The target was a MarR family transcriptional regulator from Lactobacillus. The binding site ran along a helical stretch that mixes hydrophobic and charged side chains, and extended into nearby arginine-bearing loops.

Target sequence: MAEEELNEELFHRSMSLQRQLAQMGMRYEKLHGGVRGQNRTLALLSKNEGMKQAELARFARVRPSSISEVVDRLERHGLIERRRDNSDHRVFRLYLTEKGREQNERNHSSWLGFVGDLMSPLSDDEKAEYLNILKKLDKQALFLEERMEEDAKKEGENHA

Starting minibinder, 83 residues: DDDESVELSPPDSWMGDILLNLVFVAGGPSYADDEDIKDIVSKLTPRQLRILIIATKNFKHEVKDPDVKDVARRTIRQAEKAL

All structures here were modeled, so every effect on binding is a prediction rather than a measurement. Each change was made to the baseline, meaning the best binder up to that point.

## Design 1: Trp14Pro

Computed binding went down sharply with Trp14Pro. The tryptophan, in the binder's second helix, had rested against target Glu8 and Phe11, whereas the proline variant could not be placed reliably. Losing a large ring or disturbing the helix may have been too much for this version of the binder.

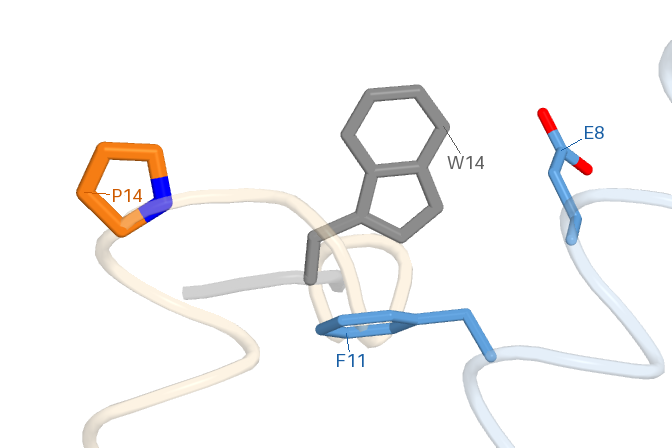
Trp14Pro overlaid on the earlier pose near target Glu8 and Phe11, with the old side chain gray, the new one orange and target residues blue. Here and below, any dashes link polar atoms that lie close in one sampled model; the text goes by what most predictions agree on, which may be fewer bonds.

## Design 2: Pro29Gly

Pro29Gly was predicted to be harmless but no help, so the baseline stayed. Either residue in this loop only grazed target Gly25, Met26 and Glu29. Binder Asn21 and Val25 lost some packing, at no evident net cost.

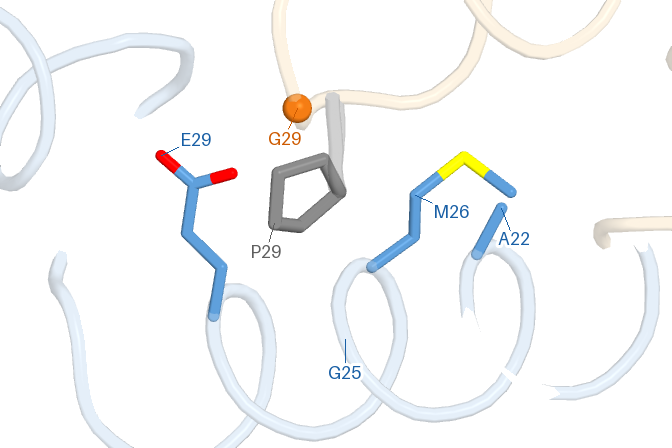
Pro29Gly beside target Ala22, Gly25, Met26 and Glu29.

## Design 3: Asn21Ser

Asn21Ser was predicted to be very harmful. From the second helix, the asparagine had packed against target Met15 and Arg19, hydrogen bonding to both the Met15 backbone and Arg19. Serine is probably too short to span these partners, and no dependable binding pose emerged.

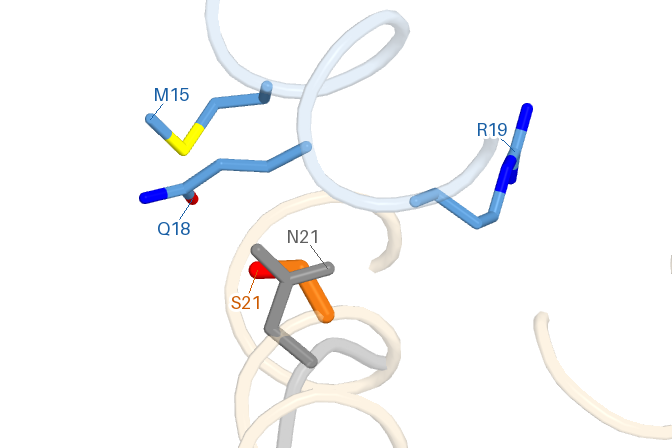
Asn21Ser with target Met15, Gln18 and Arg19.

## Design 4: Phe59Tyr

With Phe59Tyr, computed binding went up, and this became the baseline. Both rings, in the fourth helix, lay against target Arg19, while binder Glu35 lost its salt bridge to target Arg63. A hydroxyl may suit the polar surroundings of an arginine, but no new contact explained the gain.

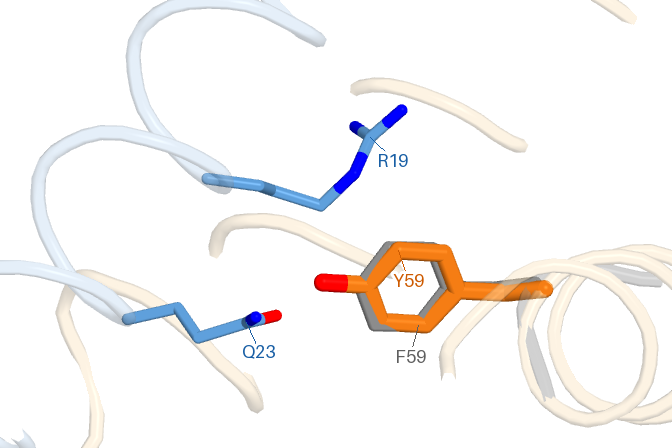
Phe59Tyr near target Arg19 and Gln23.

## Design 5: Asp36Ser

Asp36Ser lowered computed binding. The aspartate, in the third helix, had formed a salt bridge with target Arg63, whereas serine merely brushed target Arg61. The missing charge pair was the likely cost.

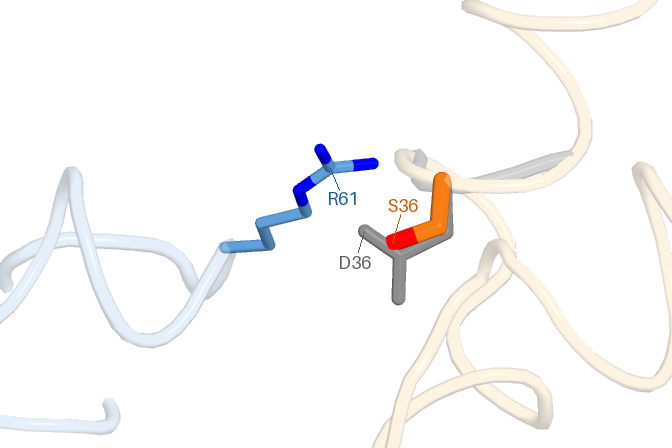
Asp36Ser near target Arg61, with the old binder overlaid on the new pose.

## Design 6: Asp33Lys

Reversing a loop charge with Asp33Lys was predicted to be harmful. A salt bridge to target Arg63 gave way to one with target Glu69, and binder Asp65 lost its pairing with target Arg27. Lysine may have been a poor neighbor for the target's arginines, despite finding an acidic partner.

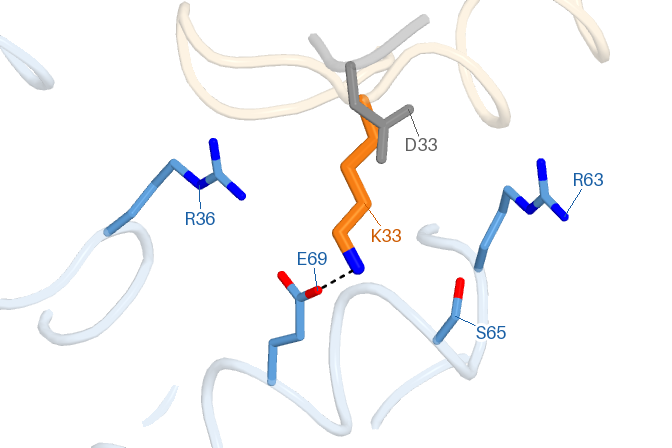
Asp33Lys among target Arg36, Arg63, Ser65 and Glu69.

## Design 7: Asp33Tyr

Asp33Tyr left computed binding about level and was not kept. Tyrosine gave up the bridge to target Arg63 but packed against target Glu69 and hydrogen bonded to it. Together with the lysine result, this suggested that the acid was replaceable if its substitute made contacts without adding positive charge.

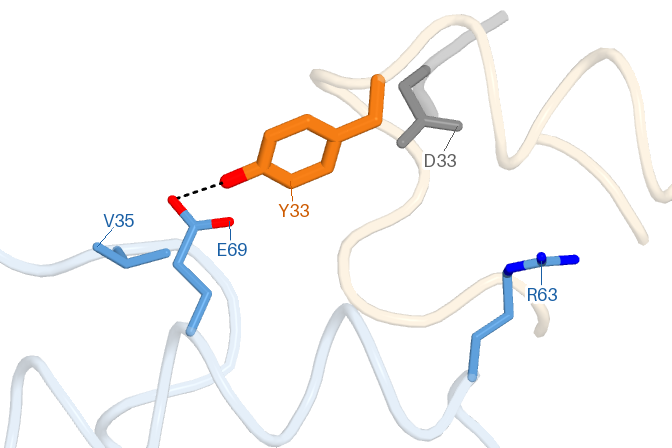
Asp33Tyr with target Val35, Arg63 and Glu69.

## Design 8: Pro29Gly

Pro29Gly, now alongside binder Tyr59, was predicted to be helpful and joined the baseline. Proline had skimmed target Met26 and Val62, and glycine made similarly faint contact with target Met26, Glu29 and Arg40. Binder Ile18 also came away from target Met15. Glycine may have let the loop settle better, though the contacts did not explain why it helped only on this baseline.

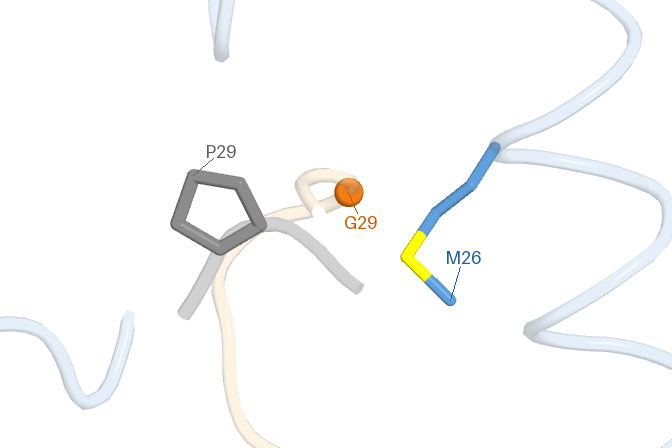
Pro29Gly near target Met26, with the old binder superimposed on the new pose.

## Design 9: Asp67Glu

Computed binding went down with Asp67Glu, in the fifth helix. Glutamate kept the salt bridge to target Lys30 and added packing against it. Elsewhere, binder Ile18 and Ser30 gained contacts, while binder Val25 lost its packing on target Arg19. These mixed shifts gave no clear reason for the drop.

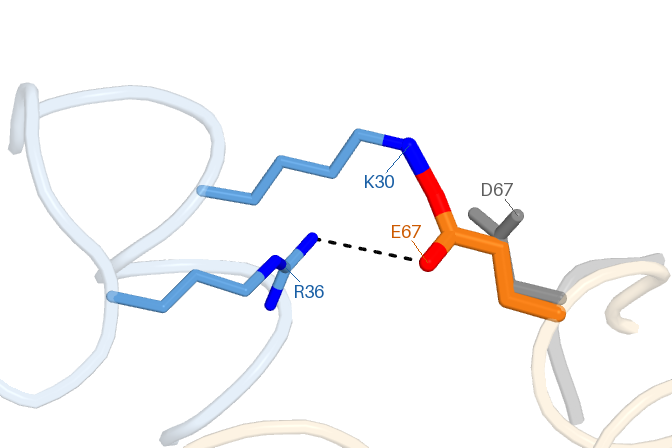
Asp67Glu beside target Lys30 and Arg36.

## Design 10: Asn21Trp

Asn21Trp sent computed binding steeply down. The asparagine had been hydrogen bonding to the target's Gln18, Arg19 and Met15 backbone, and the variant had no trustworthy pose. Since both a smaller and a much larger residue fared badly, the position seemed to need the amide's particular reach and bonding pattern.

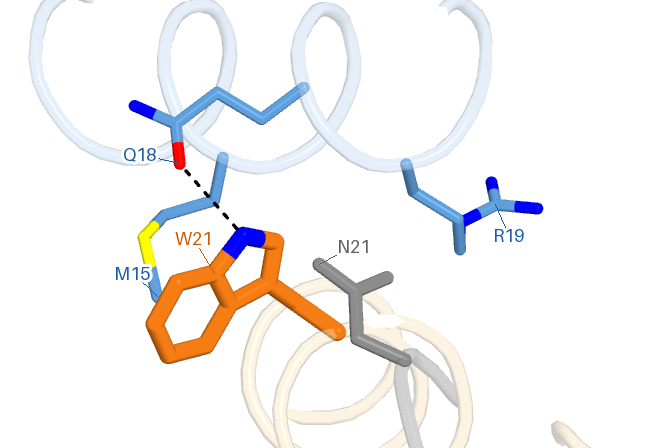
Asn21Trp with target Met15, Gln18 and Arg19.

## Design 11: Asp36Trp

Asp36Trp was predicted to be harmful. Tryptophan found no lasting contact to replace the salt bridge with target Arg63, and binder Asp33 lost its own bridge to that arginine, although binder Ile18 regained target Met15. As with serine, removing the negative charge was the simplest explanation.

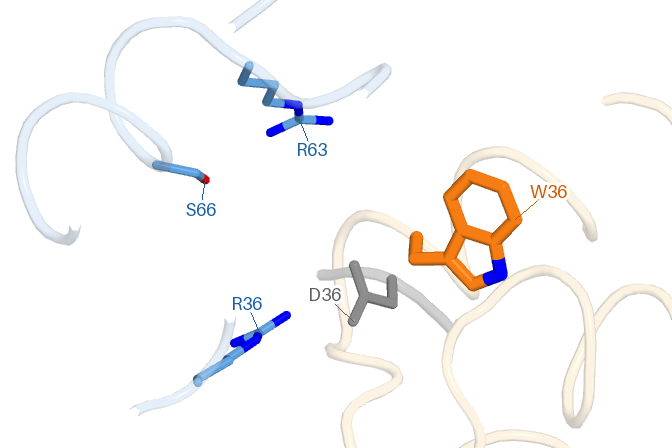
Asp36Trp near target Arg36, Arg63 and Ser66.

## Design 12: Leu20His

Computed binding fell a long way with Leu20His. The leucine, in the second helix, had leaned on target Arg19, and the histidine variant could not be positioned with confidence. A nonpolar side chain plausibly fits the arginine's hydrocarbon stem better than a polar ring does.

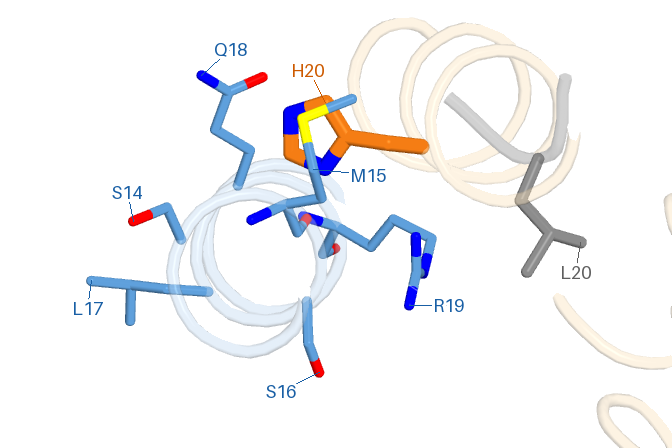
Leu20His overlaid on the earlier pose, with target residues Ser14 through Arg19.

## Design 13: Trp14Pro

On the baseline carrying Tyr59 and Gly29, Trp14Pro raised computed binding and was kept. Proline held on to target Phe11 but let go of target Glu8. The backbone of binder Phe24, and both the backbone and side chain of binder Ser30, gained hydrogen bonds to target Gln23, while binder Asn21 stopped packing on target Arg19.

Proline is often tolerated near the start of a helix, and its smaller size may have let the binder reseat. The contrast with design 1 suggested that this depended on one or both of the changes adopted since.

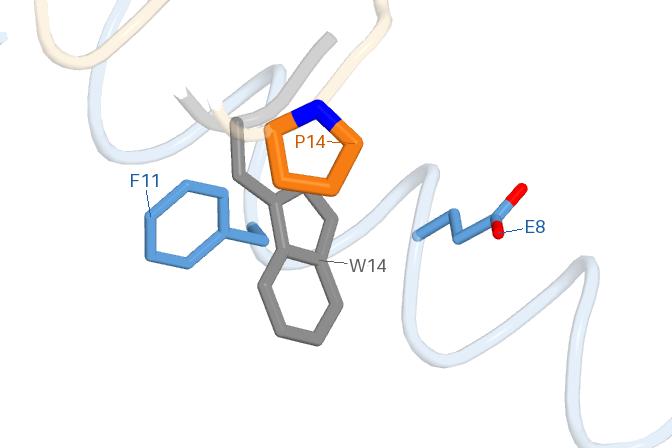
Trp14Pro beside target Glu8 and Phe11.

## Design 14: Tyr31Asp

The loop change Tyr31Asp was predicted to be harmful. Tyrosine had nestled against target Met26, Lys30, Val35 and Arg36 and hydrogen bonded to target Glu29. Aspartate offered only a salt bridge to Lys30, and binder Ser30 lost its hydrogen bonds to that lysine. A charge pair apparently could not replace the ring's broad packing.

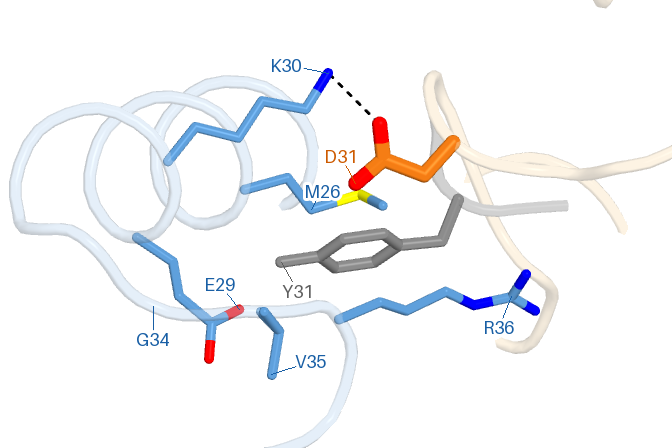
Tyr31Asp among target Met26, Glu29, Lys30, Gly34, Val35 and Arg36.

## Design 15: Gly28Asn

Gly28Asn brought computed binding down. Both loop residues made only glancing contact with target Met26 and Arg36, with asparagine also grazing target Arg61. Binder Asn21 regained packing on target Arg19, but binder Ser30 lost its hydrogen bonds to target Lys30, perhaps because the added side chain reshaped the loop.

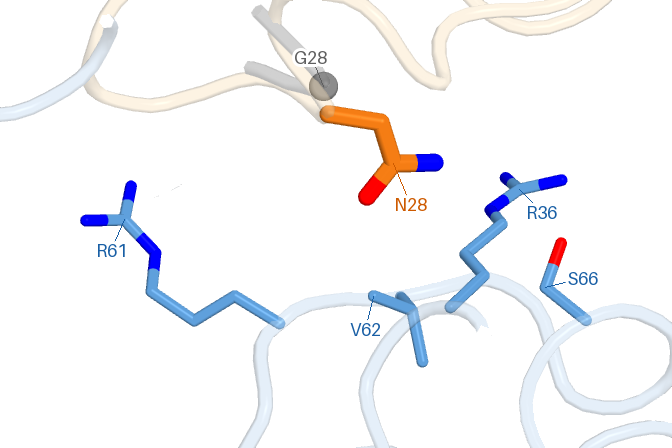
Gly28Asn near target Arg36, Arg61, Val62 and Ser66.

## What the predictions favored

Design 13 was the best overall. It carried Trp14Pro/Pro29Gly/Phe59Tyr, and its computed binding was far above that of the starting binder.

Final sequence: DDDESVELSPPDSPMGDILLNLVFVAGGGSYADDEDIKDIVSKLTPRQLRILIIATKNYKHEVKDPDVKDVARRTIRQAEKAL

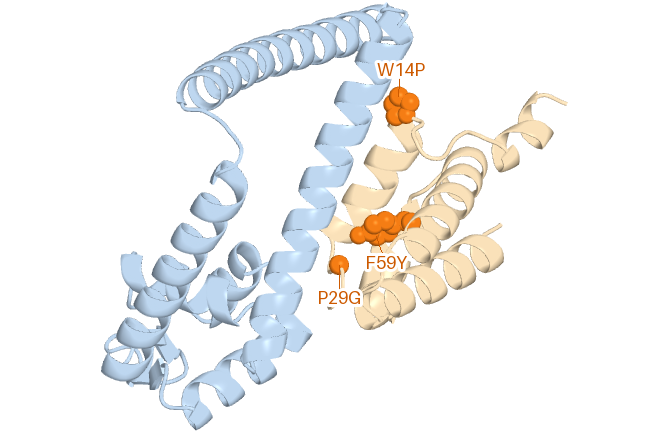
The final complex, with the target pale blue, the binder pale orange and the side chains changed by Trp14Pro/Pro29Gly/Phe59Tyr as orange spheres.

The predictions favored a binder helix laid across target Met15 and Arg19. On the binder, that meant an amide at Asn21 for hydrogen bonding, a nonpolar Leu20, and tyrosine over phenylalanine at nearby position 59. Binder Asp17, Phe24 and Val25 also surrounded that arginine but were never varied. Farther along, the binder did best with an aromatic Tyr31 and an acidic Asp36, which paired with target Arg36 and Arg63 in the final model. Binder Gly29 and Pro14 were predicted to help only once other changes were present.

The models argued against shrinking or enlarging binder Asn21, putting a polar ring at position 20, replacing Gly28 with asparagine, trading the Tyr31 ring for an acid, or removing the charge at position 36. Binder position 33 accepted a neutral aromatic residue, but a positive charge there was disfavored.